Biochemist: The target is V-type ATP synthase subunit F from Desulfurococcus: MRKGRVLVIGDEYLALIGAAGGAHSIVYHNCGETTGKLREVASDYAVLITYKDILSECREILSLIDEEKTLIVELEKPREVSEARVREYYTEIARRYLGMEIPV

The starting binder is a nanobody, numbered sequentially like the target: QVQLVESGGGVVQPGRSLRLSCAASGFTFNNGYMGWYRQAPGKQRELVASIIGFTGATNYADSVKGRFTISRDNSKNTMYLQMNSLKPEDTAVYYCATSDLIGPLSESDYHWGQGTQVTVSS

The predicted pose of the binder on its target:
Amino acid sequence: MRKGRVLVIGDEYLALIGAAGGAHSIVYHNCGETTGKLREVASDYAVLITYKDILSECREILSLIDEEKTLIVELEKPREVSEARVREYYTEIARRYLGMEIPV
Amino acid sequence: QVQLVESGGGVVQPGRSLRLSCAASGFTFNNGYMGWYRQAPGKQRELVASIIGFTGATNYADSVKGRFTISRDNSKNTMYLQMNSLKPEDTAVYYCATSDLIGPLSESDYHWGQGTQVTVSS
């Protein structure tokens, strides 16, 4: 299995969790800004973690990523506003995809 | 294209202050990582201070804590380093650095300014 870098594209919470877990992260605001940033990135990534909603809004991200080299992980963005549920969701993402524990 | 222009360097006596500025074009400090690095003659470039644009979270090297303060003015797209109580050990070329990425970054992940010399001598 070839090791490679992880790229996270998400909201502020997902991006910070990714960065804390050792990934490169980009905070998504809109498609044009994000694809502009992706074109400037020199690194190849083995994994892209992002939200399904982001890919629906910005399919151009896929044209900038070599799907033969990069595993794309599409997450559901949490819709709940409860802080406890949001924290639990991001704790599980960090555990599952980034190999880290997030203290409560 | 990203351009970073440092200013505010100079020669000062120990105990004095300087304020470095980094004006950016083609990059918005709200979005990513930004920081100040320094390189003394014969030494590796080292982190001095950093800030994450969208959180405002700051980090400082132990050697400058309490003396240096990183800040920004988003309306001017400018980052600052206030350097108080300067010591001869602070003598170096100071670089500003930015990235649209956050996380563990290598030198190739940054855009760099050309550097500004700070000399602290008796």
């Amino acid at each position: 299995m070839r090791k490679g870098r992880v790229l996270v594209i998400g909201d502020e919470y997902l991006a910070l969790i990714g960065a804390a877990g050792g990934a490169h992260s980009i905070v998504y605001h809109n498609c044009g800004e994000t694809t502009g940033k992706l074109r400037e990135v020199a690194s190849d990534y083995a994994v892209l973690i992002t939200y399904k909603d982001i890919l629906s809004e910005c399919r151009e991200i896929l044209s900038l990523i070599d799907e033969e080299k990069t595993l794309i992980v599409e997450l559901e963005k949490p819709r709940e506003v409860s802080e406890a549920r949001v924290r639990e969701y991001y704790t599980e993402i960090a555990r599952r995809y980034l190999g880290m524990e997030i203290p409560v | 294209q990203v351009q970073l222009v440092e200013s505010g360097g100079g020669v000062v006596q120990p105990g004095r202050s300087l304020r470095l500025s980094c004006a950016a074009s083609g990059f918005t400090f709200n979005n990513g990582y930004m920081g100040w690095y320094r390189q003394a003659p014969g030494k590796q470039r080292e982190l001095v201070a950093s800030i994450i644009g969208f959180t405002g979270a700051t980090n400082y090297a132990d050697s400058v804590k309490g003396r240096f303060t990183i800040s920004r003015d988003n309306s001017k797209n400018t980052m600052y380093l206030q350097m108080n109580s300067l010591k001869p050990e602070d003598t170096a070329v100071y670089y500003c650095a930015t990235s649209d990425l956050i996380g563990p970054l290598s030198e190739s992940d940054y855009h760099w300014g050309q550097g500004t010399q700070v000399t602290v001598s008796s």

Structural biologist: All the structures and binding effects we discuss are computed predictions, not measurements.

Biochemist: Is Ile102→Val likely to make the binder stickier toward the target?

Structural biologist: No, likely less sticky. Ile102, in the binder's CDR3 loop, rests against target Ala15 and Ala19 and shares a backbone hydrogen bond with Ser25. Valine is a carbon shorter and may fall short of those alanines, though this candidate has no reliable binding pose to check. The starting design remains our reference.

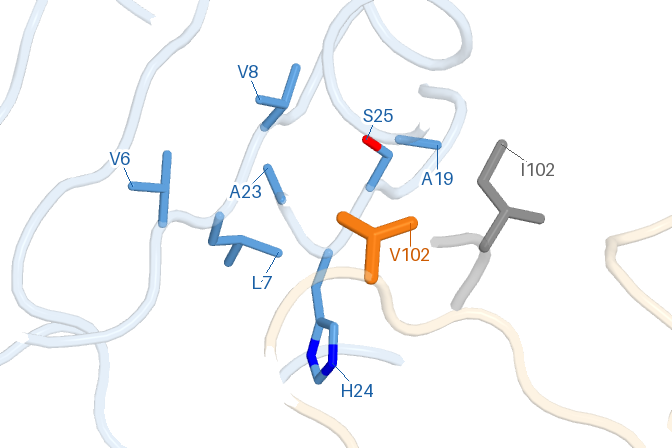
Ile102→Val is overlaid on the reference pose near target Ala19 and Ser25, with the old side chain gray, the new one orange and target residues blue. Here and below, any dashes link polar atoms that lie close in one sampled model; the text counts only contacts that most of the models share.

Biochemist: How does Asn31→Asp change binding?

Structural biologist: It boosts predicted binding. Asn31, in CDR1, hydrogen-bonds to target Glu33. Aspartate instead lies against target His29, hydrogen-bonds to it and forms a salt bridge with Lys37. Those gains seem to outweigh placing a negative charge near Glu33. This candidate becomes the reference.

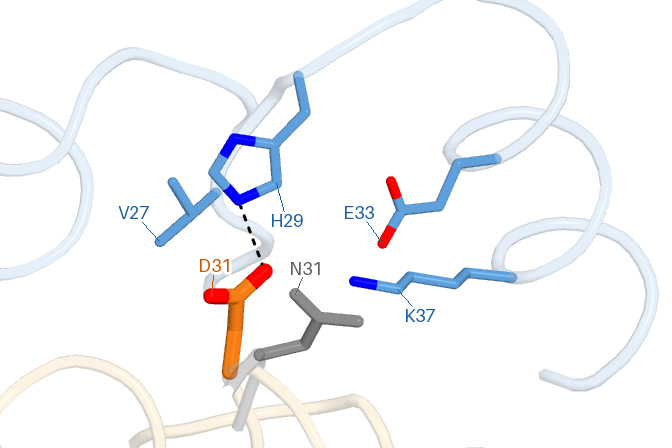
Asn31→Asp is shown with target Val27, His29, Glu33 and Lys37.

Biochemist: Explain what Phe54→Lys does to binding.

Structural biologist: It is expected to impair binding severely. Phe54, in CDR2, covers target Glu12, Leu16 and Val27. Lysine could in principle pair with the glutamate, but no dependable pose emerges. Burying a charge beside leucine and valine probably costs too much, and the reference keeps Phe54.

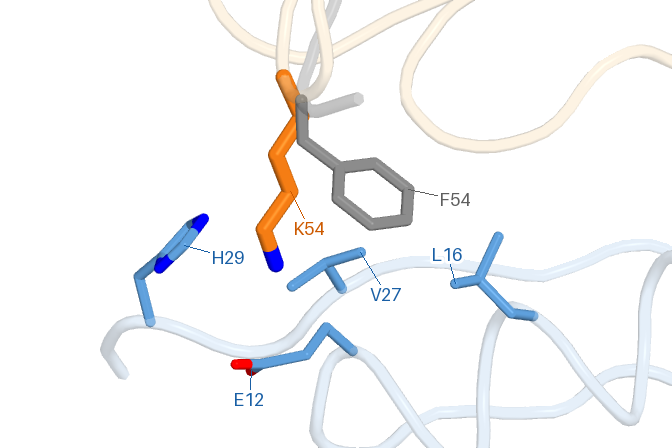
Phe54→Lys is superimposed on the reference pose beside target Glu12, Leu16 and Val27.

Biochemist: Does Leu105→Tyr/His111→Lys disrupt association with the target?

Structural biologist: Yes, modelled association is badly disrupted, so neither edit stays. In the reference's CDR3, Leu105 leans on target His24, while His111 only grazes target Glu40. The candidate cannot be placed with confidence. Tyrosine may be too bulky beside His24, but its effect is not separable from the lysine's.

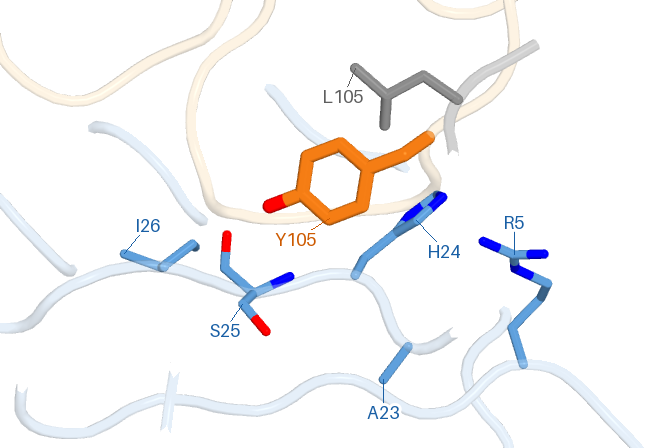
Leu105→Tyr is overlaid on the reference pose near target Arg5, His24 and Ile26.

Biochemist: Is Asp100→Leu/Pro104→Ser likely to give a stickier binder?

Structural biologist: No, likely a far less sticky one. In CDR3, Asp100 lies against target Lys37, and Pro104 sits on target Gly22 while its backbone hydrogen-bonds to Arg5 and His24. The new contacts are uncertain. Removing an acid beside a lysine could hurt, as could loosening a loop that proline stiffens. The reference stands.

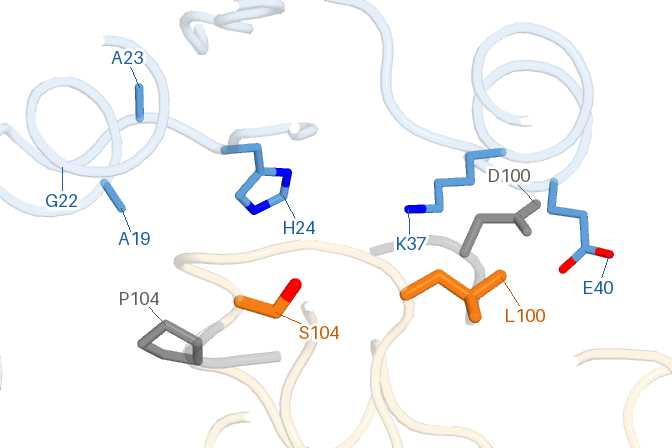
Asp100→Leu/Pro104→Ser is shown with target Gly22, His24, Lys37 and Glu40.

Biochemist: Briefly, how does Phe54→Ile change binding?

Structural biologist: It boosts computed binding. Isoleucine keeps the contacts with Glu12 and Leu16 on a target helix, although it gives up Val27. The contacts alone don't explain the gain; perhaps a branched aliphatic side chain fits here more comfortably than a flat ring. Ile54 joins Asp31 in the reference.

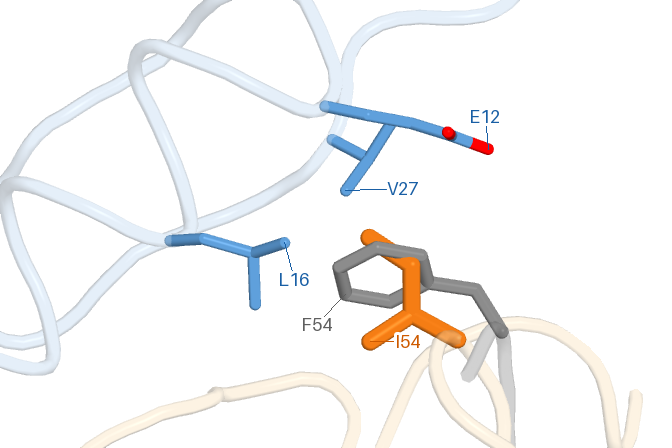
Phe54→Ile is shown with target Glu12, Leu16 and Val27.

Biochemist: What does Ile102→Leu/Pro104→Val do to binding?

Structural biologist: It greatly impairs predicted binding, and both edits are dropped. The reference's Ile102 and Pro104 touch target Ala19 and Gly22, while their backbones hydrogen-bond to Ser25 and His24 on a target strand. The candidate yields no trustworthy pose. Both replacements are nonpolar, which suggests this stretch needs a particular shape as well as hydrophobicity.

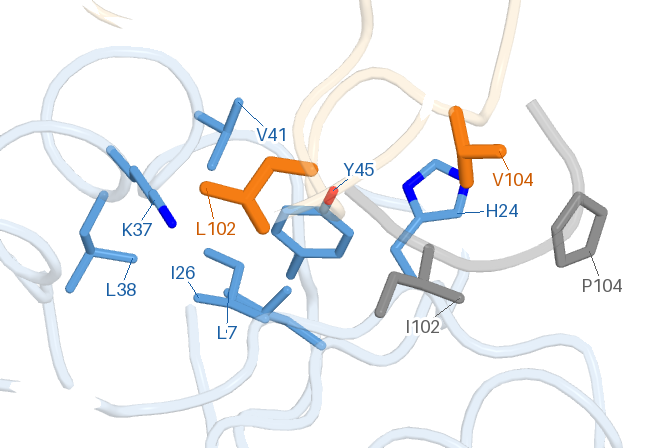
Ile102→Leu/Pro104→Val is laid over the reference pose, with target His24, Ile26 and Val41 among the residues drawn.

Biochemist: Does Leu105→Asn disrupt association?

Structural biologist: Yes, association is predicted to weaken. Leucine's packing against target His24 gives way to a hydrogen bond with the same residue. An amide must shed water to make such a bond, so the exchange may not repay the lost nonpolar contact. Leu105 stays.

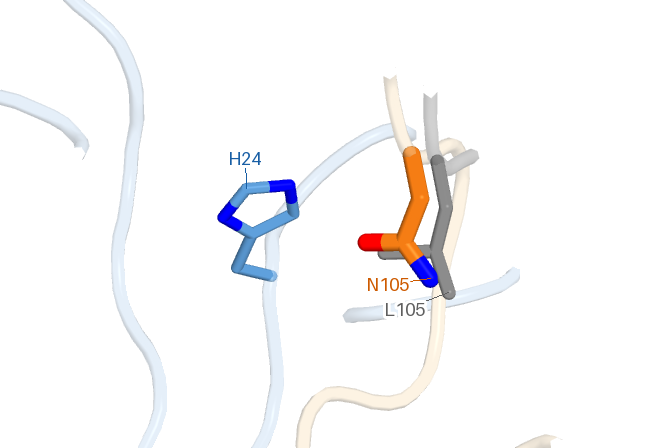
Leu105→Asn is shown beside target His24.

Biochemist: Would Asp100→Ala/Ile102→Gly make the binder stickier?

Structural biologist: No, likely much less sticky. These edits strip back the side chains that meet target Lys37 and Ala19, and the binding arrangement becomes uncertain. Alanine does remove a negative charge near target Glu40, but any relief is apparently swamped, perhaps by lost packing or glycine's flexibility. The reference is unchanged.

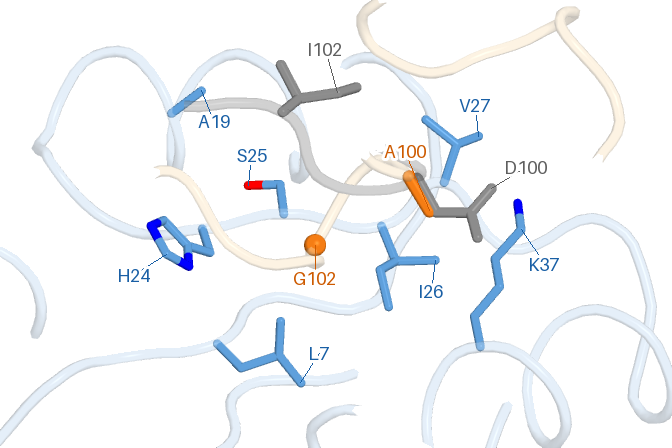
Asp100→Ala/Ile102→Gly is overlaid on the reference pose near target Ala19, Ser25 and Lys37.

Biochemist: How does Leu105→Phe change binding?

Structural biologist: It sharply erodes predicted binding and is set aside. Leucine fits against target His24, whereas the phenylalanine candidate finds no convincing pose. Since this edit comes alone, it suggests that a rigid ring suits the position poorly even when nonpolar, which may also bear on the earlier tyrosine candidate.

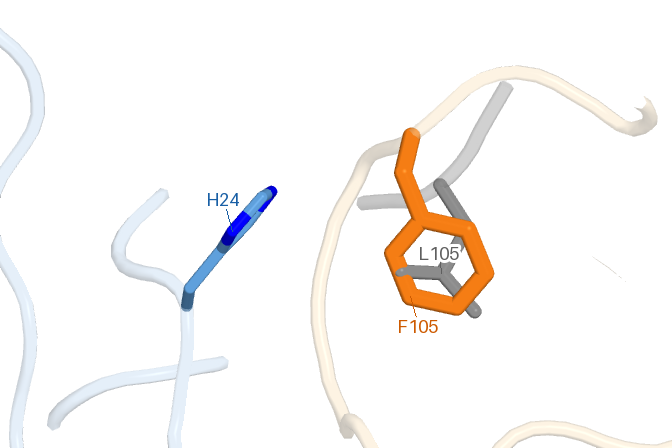
Leu105→Phe is shown with target His24.

Biochemist: Explain what Asp31→Asn/Asp109→Asn does to binding.

Structural biologist: It is expected to impair binding heavily. In the reference, Asp31 touches target Val27 and hydrogen-bonds to His29, while Asp109 in CDR3 forms a salt bridge with target Arg5. The new contacts can't be read reliably, but one edit reverses an earlier gain and the other removes the charge that bridge needs. Either could contribute, and both aspartates stay.

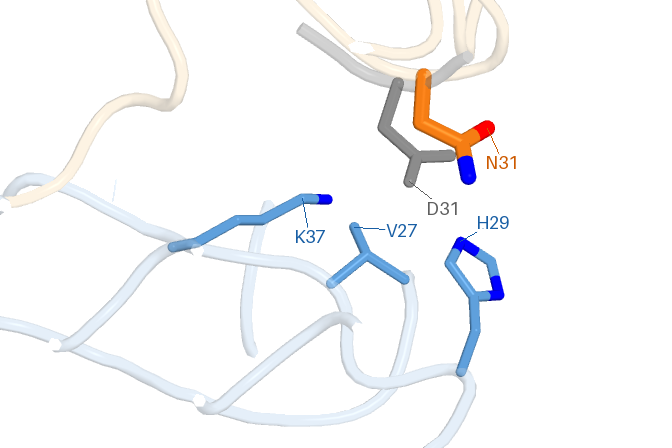
Asp31→Asn is superimposed on the reference pose near target Val27, His29 and Lys37.

Biochemist: Does Ile54→Leu disrupt association with the target?

Structural biologist: No, modelled association is promoted. Leucine keeps isoleucine's contacts with target Glu12 and Leu16 and also reaches Val27. It branches farther from the backbone, which may let it span the patch phenylalanine covered without the bulk of a ring. Leu54 is carried into the reference.

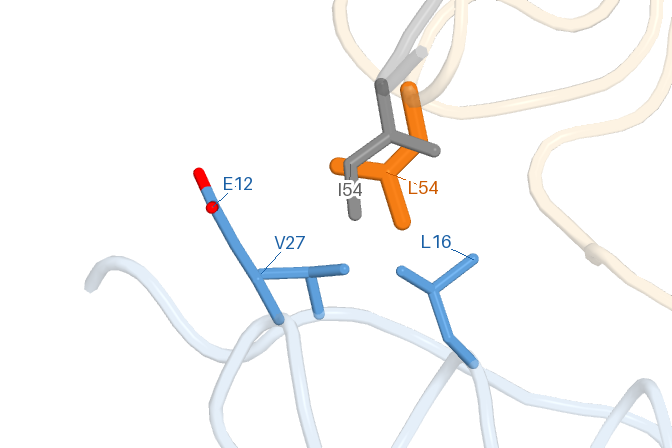
Ile54→Leu is shown with target Glu12, Leu16 and Val27.

Biochemist: Is Tyr33→Gln/Thr55→Asn likely to make the binder stickier?

Structural biologist: Yes, likely stickier. In CDR2, Thr55 only brushes target Leu16, whereas asparagine settles against it. Position 33 in CDR1 has no consistent target contact before or after. Elsewhere, binder Asn30 loses a hydrogen bond to target Glu33, and binder Asp31 loses its salt bridge with target Lys37. The closer packing may compensate, but neither edit can be credited alone. Both enter the reference.

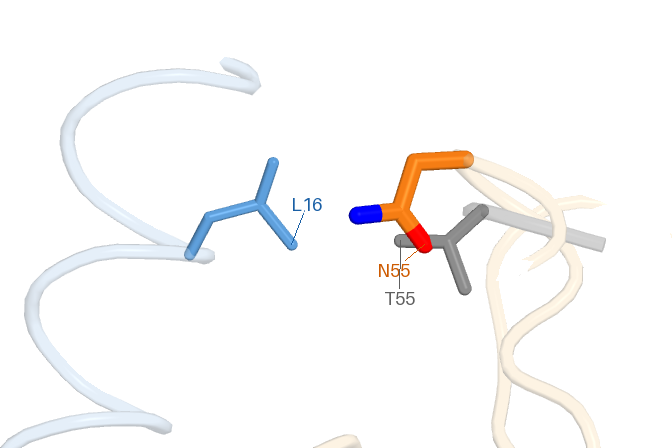
Thr55→Asn is shown beside target Leu16.

Biochemist: How does Ile102→Asn change binding?

Structural biologist: It erodes computed binding. Asparagine preserves the backbone pairing with target Ser25 and adds a hydrogen bond to that residue's backbone. However, the contact with target Ala19 disappears, and binder Leu54 loses target Glu12. Well-fitted nonpolar packing seems worth more here than the added bond, so Ile102 stays.

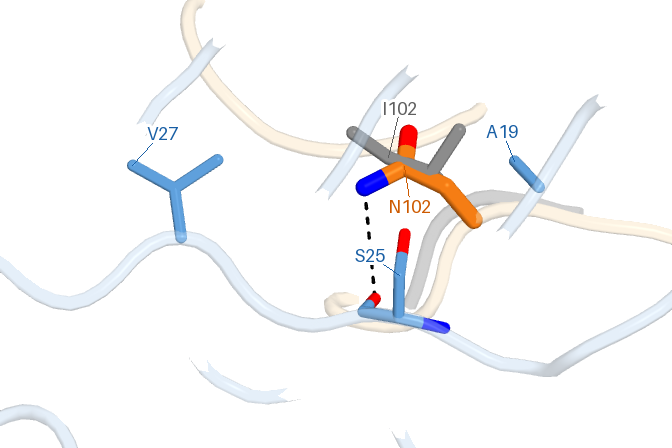
Ile102→Asn is shown with target Ala19, Ser25 and Val27.

Biochemist: What does Pro104→Met/Asp109→Asn do to binding?

Structural biologist: It impairs predicted binding, leaving the reference as it is. Methionine retains the backbone hydrogen bond to target His24 but loses proline's bond to Arg5 and its contact with Gly22. Binder Leu54 also loses target Val27, and binder Asp100 now lies near the like charge of target Glu40. Position 109 merely skims target His24 before and after, so losing proline is the likelier cause, though it isn't isolated.

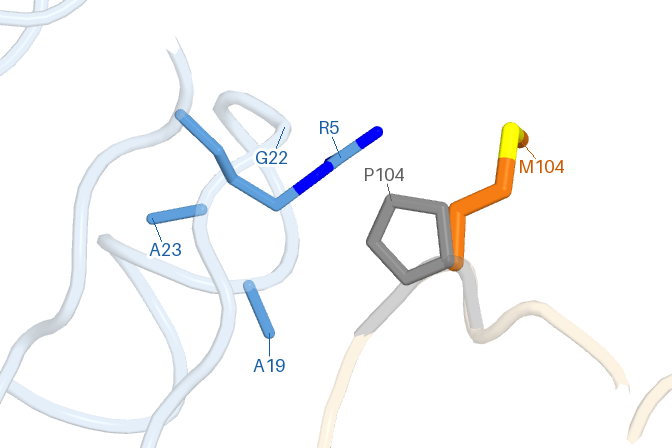
Pro104→Met is shown with target Arg5, Ala19, Gly22 and Ala23.

Biochemist: Does Asp31→His/Asp109→Phe disrupt association?

Structural biologist: Yes, association is expected to suffer, and neither edit is kept. Histidine still touches target His29, but loses Val27 and hydrogen-bonds to Glu33 instead of His29. Phenylalanine turns a glancing contact into packing against target His24, Val41 and Ser43. Meanwhile, binder Leu54 loses target Val27, and binder Asp100 approaches target Glu40. The added packing apparently fails to offset the other changes.

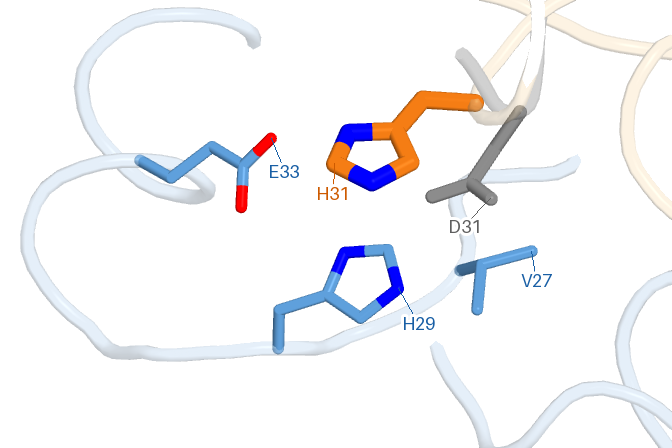
Asp31→His is shown with target Val27, His29 and Glu33.

Biochemist: Would Gly103→Asp make the binder stickier?

Structural biologist: No, likely far less sticky. Gly103 makes only faint contact with target Ala19 and Ala23, but it lies between the CDR3 residues that hydrogen-bond to the target strand. With aspartate there is no credible pose. A charged side chain may not fit, or the loop may need a bend that glycine allows. Gly103 stays.

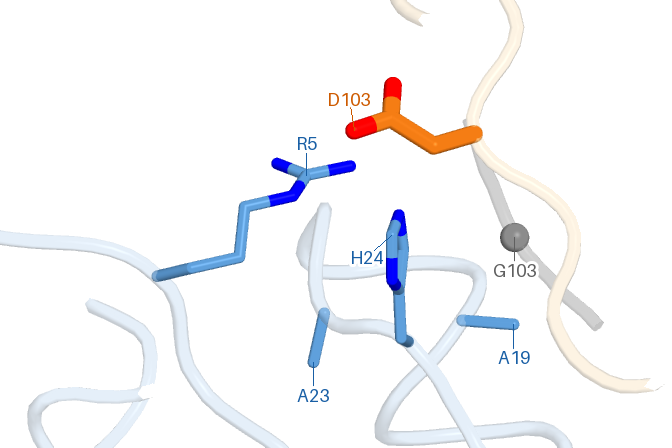
Gly103→Asp is overlaid on the reference pose near target Arg5, Ala19, Ala23 and His24.

Biochemist: How does Asn55→Pro change binding?

Structural biologist: It erodes modelled binding. Proline touches target Leu16 as asparagine does, but its binder neighbour Leu54 loses both target Leu16 and Val27. Proline's constrained backbone may reshape CDR2, and a restored salt bridge from binder Asp31 to target Lys37 seems not to compensate. The reference keeps Asn55.

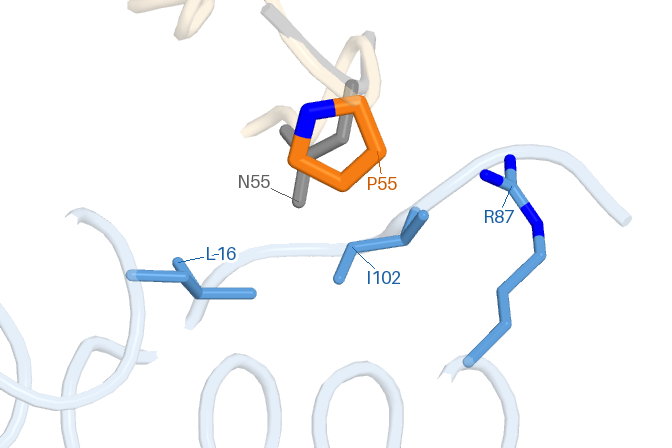
Asn55→Pro is shown near target Leu16 and Arg87, with the reference binder laid onto the candidate's pose.

Biochemist: Which design comes out best overall?

Structural biologist: The one carrying Asn31→Asp/Tyr33→Gln/Phe54→Leu/Thr55→Asn. It is predicted to bind far better than the start, and its interface is modelled with confidence. Its sequence is: QVQLVESGGGVVQPGRSLRLSCAASGFTFNDGQMGWYRQAPGKQRELVASIIGLNGATNYADSVKGRFTISRDNSKNTMYLQMNSLKPEDTAVYYCATSDLIGPLSESDYHWGQGTQVTVSS

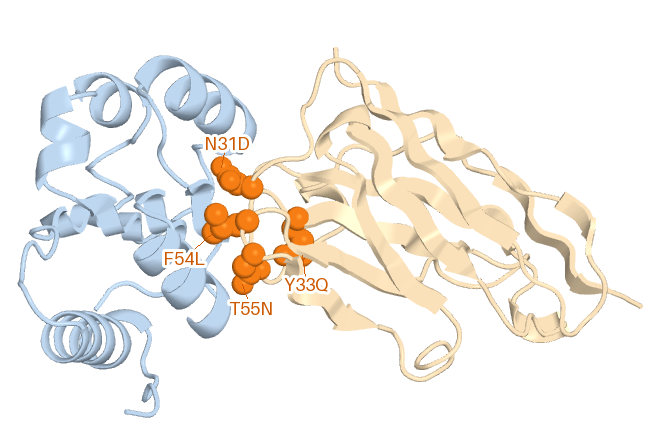
The whole final complex is shown with the target pale blue, the binder pale orange and the side chains that differ from the start as orange spheres.

Biochemist: So what does this target want from a binder?

Structural biologist: The predictions favor a CDR3 fitted closely to the target strand around His24 and Ser25. Binder Ile102 pairs with that strand's backbone while touching target Ala19, Gly103 probably allows a tight bend, and Pro104 and Leu105 engage target His24. Binder Leu101 covers target His24, Ile26 and Val41, though no candidate varies it. Binder Asp100 rests on target Lys37, but it and Pro104 change only in paired edits, so their individual needs are less certain.

Beyond CDR3, the predictions favor aspartate at binder position 31, beside target His29, and an aliphatic side chain at 54, preferably leucine, across target Glu12, Leu16 and Val27. Binder Gln33 and Asn55 are favored as a pair, with only Asn55 steadily touching the target.

They argue against lysine at binder position 54, proline at 55, a shorter or polar side chain at 102, aspartate at 103, and a ring or an amide at 105. At both 102 and 105, they favor keeping snug nonpolar packing over trading it for a hydrogen bond.